User: How does this starting nanobody sit on its target, the protein component of ribonuclease P from Pseudomonadota?

Target: MARIARLKQRSEFLRAASQGRKWATRGLVLQAVPSPASDPPAGVPTEPRIGFTASKRVGGAVERNRAKRRLRAAVDRVIPDHAARGYDYVVIARPETLGRPFDALVGDLRAALGRLGLDRLAAPKDRDTGSPASEPPVPRRTSPEARNE

Starting design: QVQLVESGGGLVQPGGSLRLSCAASGFSFGLFNMNWVRQPPGKGLEWVSGIYPATGATTYADSVEGRFTIIRDNDKKMVYLQMTSLKTEDTAVYYCAREGKEGEEGEPPMLDVEGQGTQVTVSS

Co-folded model of the target and the binder:
């Protein structure tokens, strides 16, 4: 399997956090942000790039490094076939990352991609059968325009 | 920041057709699920349809499935709702809505309704 490109720069992690979306699962948090537009080949989406981080709540350096290794293994299983091109991803370890069964971490990552609409193998039919839909989206009014108009 | 501007509403007879448009700006359009939401007279907000960013997968409320089609144009940052076989119960203000930036498993996605909407009136 070809190696997945990594995010290394702090600015790349900050961009994902500030400009991206995120979805929290039991074993991990997935952030996604469109790839920078700096110079992709014309008509070819950039390949996924993956960053790993761990919150301090995971533990000390040993625990955080172990959690990241587990997430890297899950990413290697899932990202090549499932992750939409044209995006950068950050996978964030949670305390549960350390003890969660590995196949469950793999499932968490696929579910997060699917939920964000970034699982390229989750066709409309496959999405409905492979990941049962939760309840419909819940609309809420957030605009103050109604108060004076 | 985030702006969603709806248009294309009007008065139409039952059985008629109408195409709504939504112009989006101020956010990374290609990252977000986009949705249509409506508010019938005297009622609360009701989700109508959604479309995913990368796959283009679509979802519909049971009441509109088969009659409405949601479409997105990532290049123009537009969302459309093609409505056919309109019924009087489709009368509502229609809003375009973006799914929230953050979410968590076990909770339904939240849609923030921010625009002025566009009025659709289906009446003989």
């Amino acid at each position: 399997m070809a190696r997945i490109a990594r995010l290394k720069q702090r600015s790349e992690f900050l961009r994902a956090a500030s400009q991206g979306r995120k979805w929290a699962t039991r074993g991990l948090v997935l952030q996604a942000v469109p790839s920078p537009a700096s110079d992709p080949p014309a008509g070819v989406p950039t390949e996924p790039r993956i960053g790993f981080t761990a919150s301090k709540r995971v533990g000390g350096a040993v625990e955080r490094n172990r959690a990241k290794r587990r997430l890297r293994a899950a990413v290697d299983r899932v990202i090549p076939d499932h992750a939409a091109r044209g995006y950068d991803y950050v996978v964030i370890a949670r305390p549960e990352t350390l003890g969660r069964p590995f196949d469950a971490l793999v499932g968490d990552l696929r579910a997060a991609l699917g939920r964000l609409g970034l699982d390229r193998l989750a066709a409309p039919k496959d999405r409905d059968t492979g990941s049962p839909a939760s309840e419909p989206p819940v609309p809420r009014r957030t605009s103050p325009e109604a108060r004076n108009e | 920041q985030v702006q969603l501007v709806e248009s294309g509403g009007g008065l139409v007879q039952p059985g008629g057709s109408l195409r709504l448009s939504c112009a989006a700006s101020g956010f990374s359009f290609g990252l977000f699920n986009m949705n249509w939401v409506r508010q019938p007279p005297g009622k609360g907000l009701e989700w109508v349809s959604g479309i995913y960013p990368a796959t283009g997968a679509t979802t519909y409320a049971d009441s509109v499935e088969g009659r409405f089609t949601i479409i997105r144009d990532n290049d123009k940052k537009m969302v459309y709702l093609q409505m056919t076989s309109l019924k009087t119960e489709d009368t509502a203000v229609y809003y375009c809505a973006r799914e929230g930036k953050e979410g968590e498993e076990g909770e339904p996605p939240m849609l923030d309704v921010e625009g002025q909407g566009t009025q659709v009136t289906v009446s003989s």

Reply: All structures and outcomes here are computed predictions, untested by experiment. Residues are numbered sequentially along each chain, not by an antibody scheme.

The binder's Leu31 nestles among target residues including Arg21, Pro34 and Tyr87. Its long CDR3 loop pairs backbone to backbone with the target's Lys22 and Ala24, then with Val138, Arg140 and Thr142. Binder framework residues such as Leu45 and Trp47 cover the target's Pro136 to Arg141.

User: What happens with asparagine in place of the binder's Gly30?

Reply: Predicted affinity rises, making this the best design so far. The backbone hydrogen bond to the target's Tyr87 remains, and the new side chain rests against Pro34. It probably helps by covering surface that glycine cannot reach.

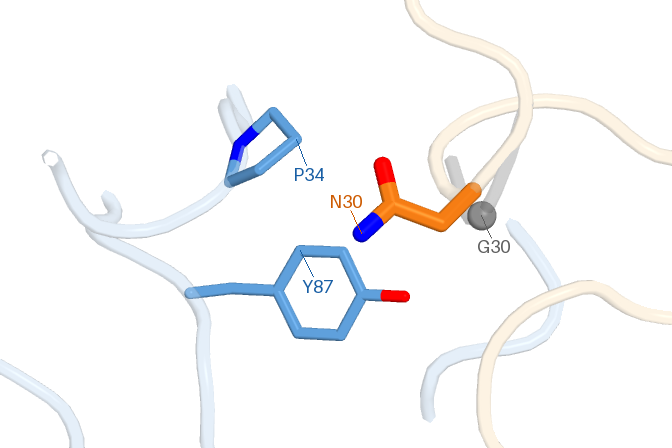
Asparagine in place of Gly30 beside Pro34 and Tyr87, with the old residue gray, the new one orange and the target's residues blue. These views use one predicted model apiece and draw its polar contacts as dashes; some don't hold up in repeat predictions, and the text doesn't count them.

User: And tryptophan in place of Leu31?

Reply: This is expected to be a far weaker binder, so leucine stays. Tryptophan still touches the target's Arg21, Ala32, Pro34 and Tyr87 but loses Gly20 and Val33, and the binder's Asn30 loses its bond to Tyr87. The double ring seems too bulky for this hollow.

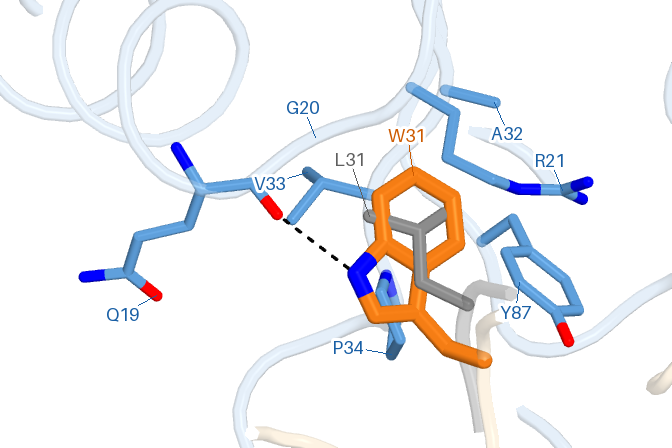
Tryptophan in place of Leu31, among the target's Arg21, Ala32, Pro34 and Tyr87.

User: What about arginine in place of Glu99?

Reply: Predicted affinity hardly moves, and glutamate is kept. A salt bridge to the target's Arg115 gives way to contact with Arg21, while the binder's Thr55 reaches the target's Arg120. These gains may offset the loss, though a positive charge among arginines would usually be costly.

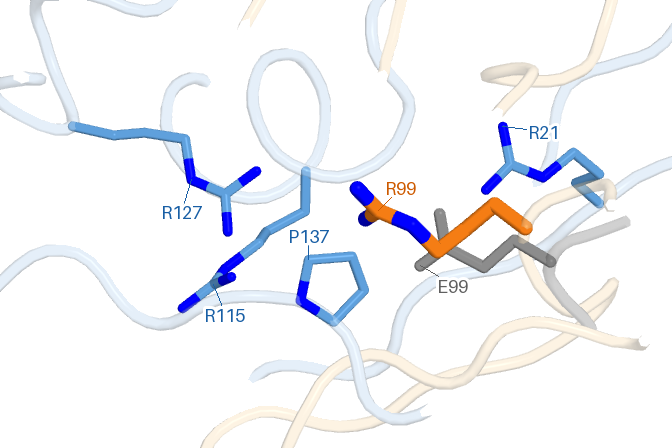
Arginine in place of Glu99, near the target's Arg21 and Arg115.

User: How does isoleucine in place of Pro109 fare?

Reply: The design is expected to be a stronger binder, and the mutation is carried forward with Asn30. Like proline, isoleucine lies against the target's Arg115 and Pro137 and pairs with the backbone of Val138. It also reaches the target's Trp23, and this added hydrophobic contact is the likely benefit.

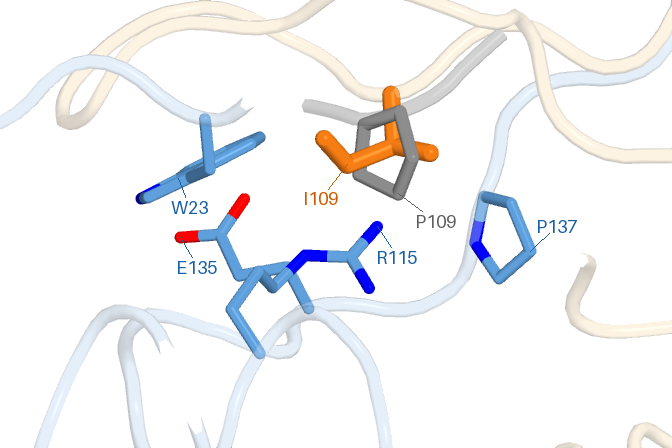
Isoleucine in place of Pro109, with the target's Trp23, Arg115 and Pro137.

User: Suppose there is alanine in place of Gly103 and tryptophan in place of Glu105?

Reply: Predicted affinity falls, so neither is kept. Both preserve the backbone pairing, and alanine adds contact with the target's Trp23. Tryptophan removes a negative charge near the target's Asp108 and touches Thr25, Arg26 and Ser131, but gives up a hydrogen bond to the Arg26 backbone. That loss or crowding might matter, but the two mutations cannot be judged separately.

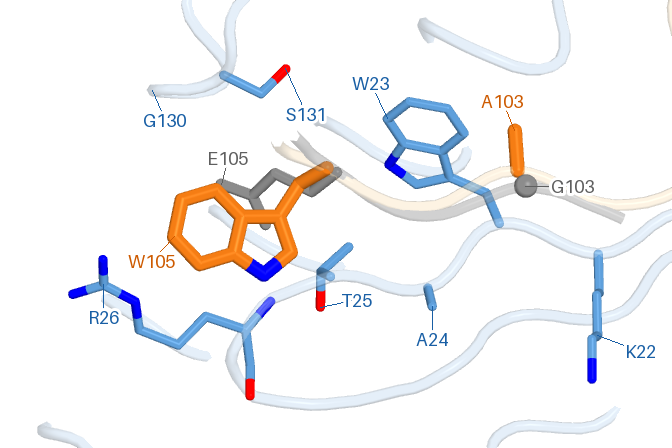
Alanine in place of Gly103 and tryptophan in place of Glu105, along the target's Lys22 to Arg26.

User: What does serine in place of Phe32 do?

Reply: It lowers predicted affinity, and phenylalanine stays. The ring lies against the target's Arg21, which serine only grazes. The binder's Asn30 and Leu31 also lose contact with the target's Pro34 and Val33, respectively, although binder Asn33 gains a bond to the target's Arg115 backbone. The ring plausibly both covers the arginine and braces its own loop.

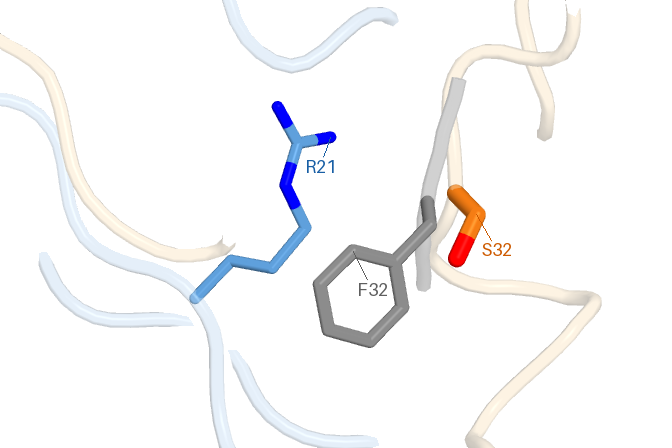
Serine in place of Phe32, beside the target's Arg21.

User: And methionine in place of Asn30, with tyrosine in place of Thr55?

Reply: Predicted affinity is level with the best design so far, which stands. Methionine keeps asparagine's contacts and also leans on the target's Tyr87. Tyrosine trades a backbone bond with the target's Gly117 for a bond to the Arg85 backbone and contact with Ala84, Asp119 and Arg120. Touching more of the target brings no evident net gain.

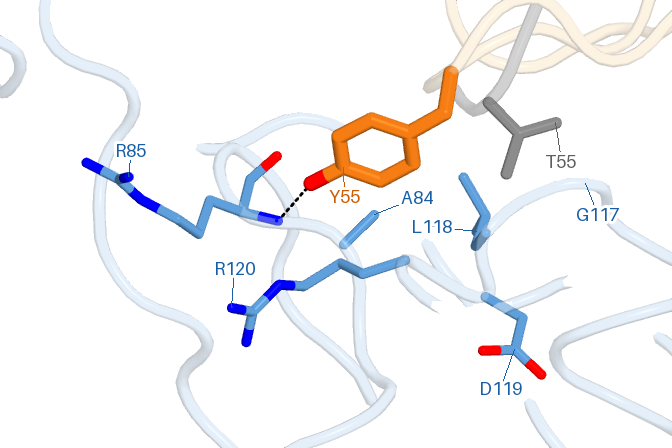
Tyrosine in place of Thr55, near the target's Ala84, Arg85, Asp119 and Arg120.

User: What about leucine in place of Thr55 and valine in place of Leu111?

Reply: Binding is expected to be about as strong, and neither is adopted. Leucine touches the target's Arg120 but lacks the backbone bond to Gly117. Valine keeps the backbone bonds to the target's Val138 and Arg140 and touches Pro139 as well as Pro137, so a smaller hydrophobic residue appears to fit.

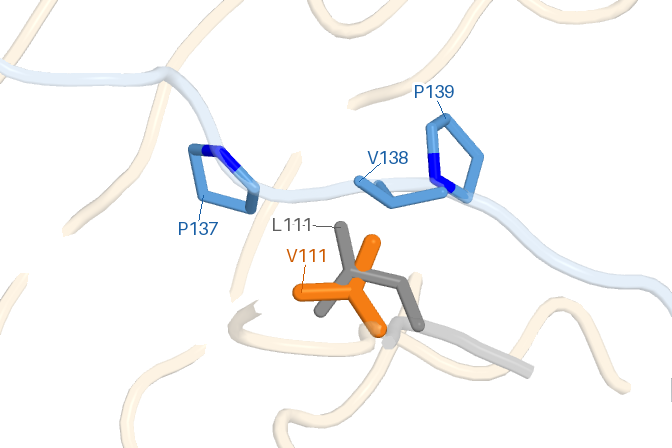
Valine in place of Leu111, against the target's Pro137, Val138 and Pro139.

User: How about tyrosine in place of Met110?

Reply: There is little change in predicted affinity, so methionine remains. Both side chains rest on the target's Val138 and Arg140, suggesting that a flexible chain and a ring cover this patch similarly.

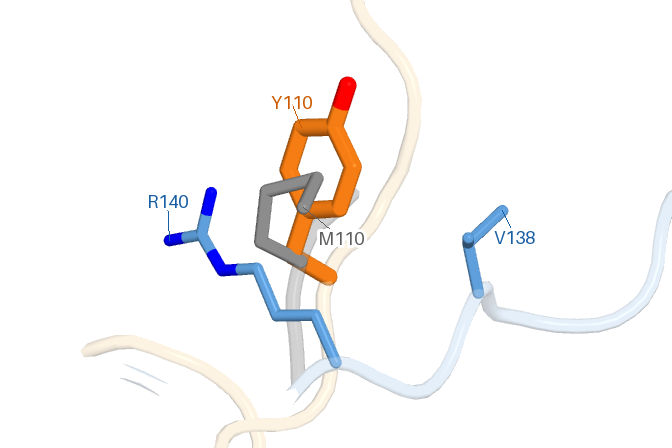
Tyrosine in place of Met110, beside the target's Val138 and Arg140.

User: What comes of glycine in place of Tyr52 and arginine in place of Lys101?

Reply: Predicted affinity rises, and both join the best design so far. Glycine gives up tyrosine's contact with the target's Gly117. Arginine keeps the backbone pairing with the target's Lys22 and hydrogen-bonds to the backbone of Ala17, Ser18 and Gly20, where lysine reaches only Ser18. Its broad guanidinium group suits clustered carbonyls, which may explain the gain, but neither mutation is seen alone.

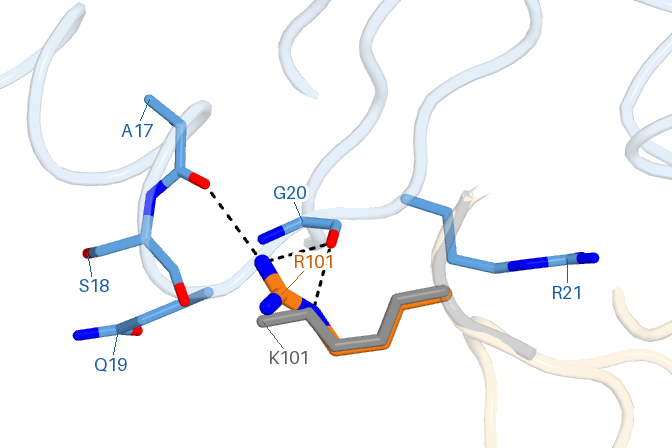
Arginine in place of Lys101, near the target's Ala17, Ser18 and Gly20.

User: And threonine in place of Glu105?

Reply: Predicted affinity holds steady, and glutamate stays. Threonine retains the backbone bond to the target's Ala24, hydrogen-bonds to Trp23 and removes the like charge near Asp108, but loses contact with Thr25. These effects may cancel.

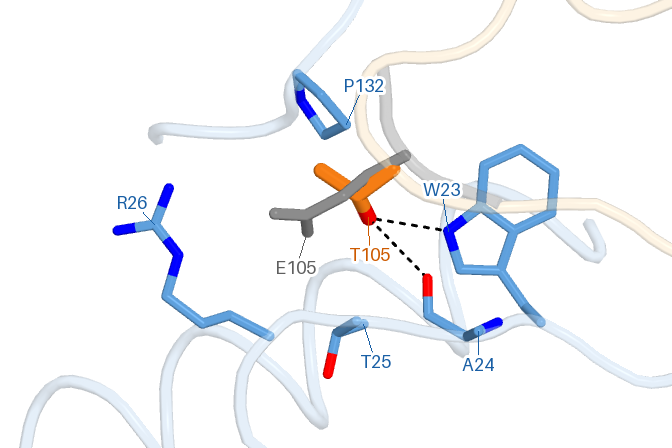
Threonine in place of Glu105, with the target's Trp23, Ala24 and Thr25.

User: What about serine in place of Glu105?

Reply: This too is expected to bind about equally well, and it is not kept. Serine makes the same bonds to the target's Trp23 and Ala24. Elsewhere, contacts appear with the target's Arg147 and Glu149, while the binder's Ala54 loses its backbone bond to target Gly117. Repulsion from the target's Asp108 seems a minor burden.

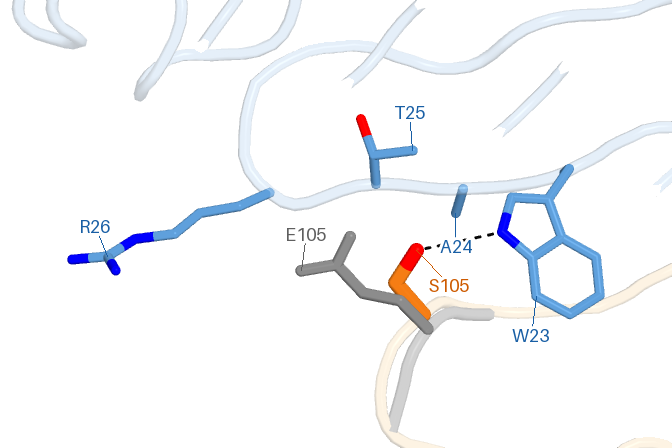
Serine in place of Glu105, along the target's Trp23 to Arg26.

User: How does a design fare with leucine in place of both Thr55 and Glu99?

Reply: Predicted affinity falls sharply, and both are dropped. Beforehand, threonine touches the target's Arg120 and glutamate forms salt bridges with Arg21 and Arg115. Afterwards, the binder cannot be placed reliably. Since Leu55 is tolerated in an earlier pairing, suspicion falls on Leu99. With arginine also tolerated at 99, the trouble may be lost polarity or leucine's shape more than lost negative charge.

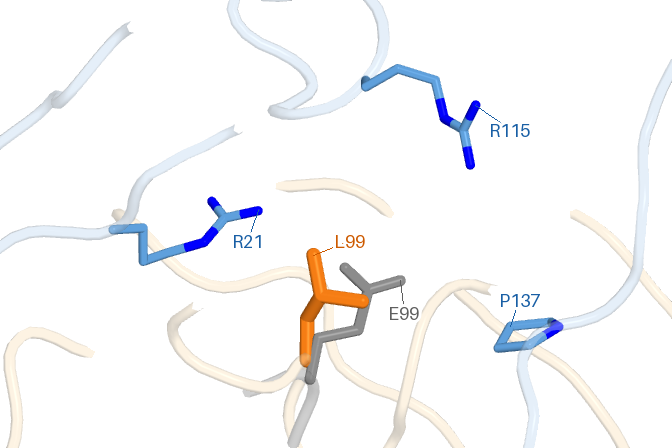
Leucine in place of Glu99, with the target's Arg21, Arg115 and Pro137.

User: And glycine in place of Ile109, with valine in place of Leu111?

Reply: A much weaker binder is expected, so neither is retained. The original pair covers the target's Trp23, Arg115, Pro137 and Pro139, while the new contacts are too uncertain to describe. Given the earlier tolerance of Val111, glycine is the likelier cause: it removes a hydrophobic side chain and may loosen the loop.

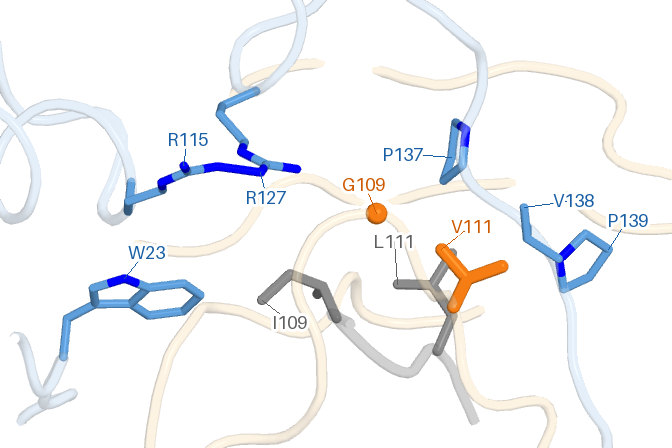
Glycine in place of Ile109 and valine in place of Leu111, near the target's Trp23, Arg115 and Pro137 to Pro139.

User: What does glycine in place of Asp112 do?

Reply: Predicted affinity drops steeply, and aspartate stays. It forms a salt bridge with the target's Arg140, and without it no dependable arrangement emerges. Glycine removes the charge and may also unsettle the backbone pairing on either side.

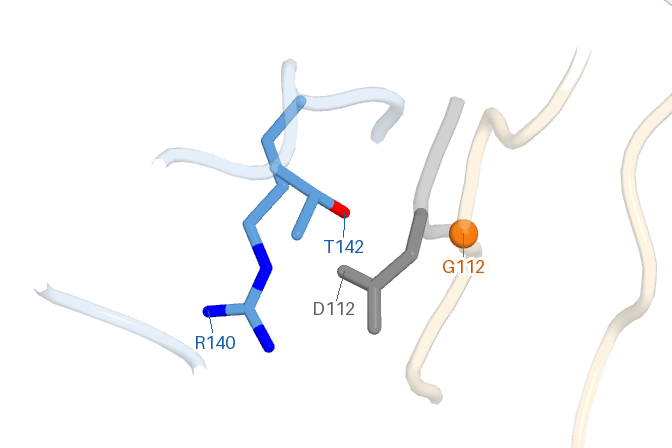
Glycine in place of Asp112, laid onto the earlier design's pose beside the target's Arg140 and Thr142.

User: What about arginine in place of Asn33 and lysine in place of Arg101?

Reply: This design is expected to bind far more weakly, and neither mutation is kept. Asn33 bonds to the backbone of the target's Arg115, and Arg101 to the target backbone around Ser18, but their replacements have no trustworthy placement. Lysine serves in earlier designs, which suggests that a bulky positive residue near the target's Arg115 is the larger problem, though both may contribute.

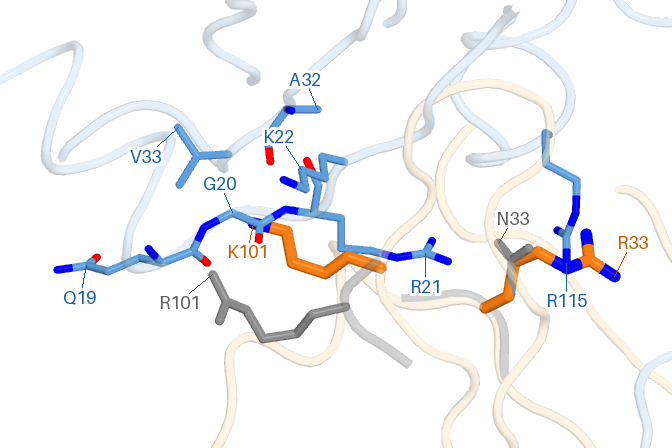
Arginine in place of Asn33 and lysine in place of Arg101, laid onto the earlier design's pose near the target's Gly20, Arg21, Lys22 and Arg115.

User: Which design is best overall?

Reply: The one carrying Asn30, Gly52, Arg101 and Ile109, whose predicted affinity is far above the start's and whose interface is modelled with confidence.

Final design: QVQLVESGGGLVQPGGSLRLSCAASGFSFNLFNMNWVRQPPGKGLEWVSGIGPATGATTYADSVEGRFTIIRDNDKKMVYLQMTSLKTEDTAVYYCAREGREGEEGEPIMLDVEGQGTQVTVSS

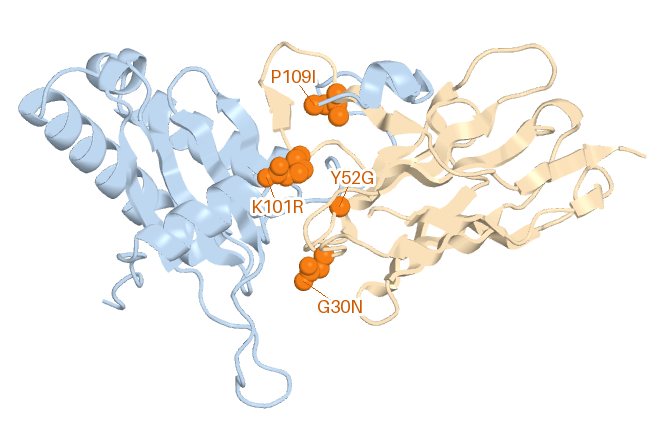
The whole final complex, with the target pale blue, the binder pale orange and the side chains that differ from the start as orange spheres.

User: What does this target want from a binder?

Reply: The predictions favor a loop that pairs with the target's backbone at Lys22 to Ala24 and Val138 to Thr142, supported by well-fitted side chains. On the binder, that means leucine at 31, an aromatic ring at 32, a side chain at 30 to cover the target's Pro34, a hydrophobic residue at 109 to reach its Trp23, and aspartate at 112 facing its Arg140. Arginine at 101 is favored together with glycine at 52. Binder positions 55, 105, 110 and 111 accept some variety.

The predictions disfavor tryptophan at 31, serine at 32 and glycine at 112. Less certainly, because they come from paired mutations, they also argue against arginine at 33, leucine at 99, glycine at 109, and alanine at 103 combined with tryptophan at 105.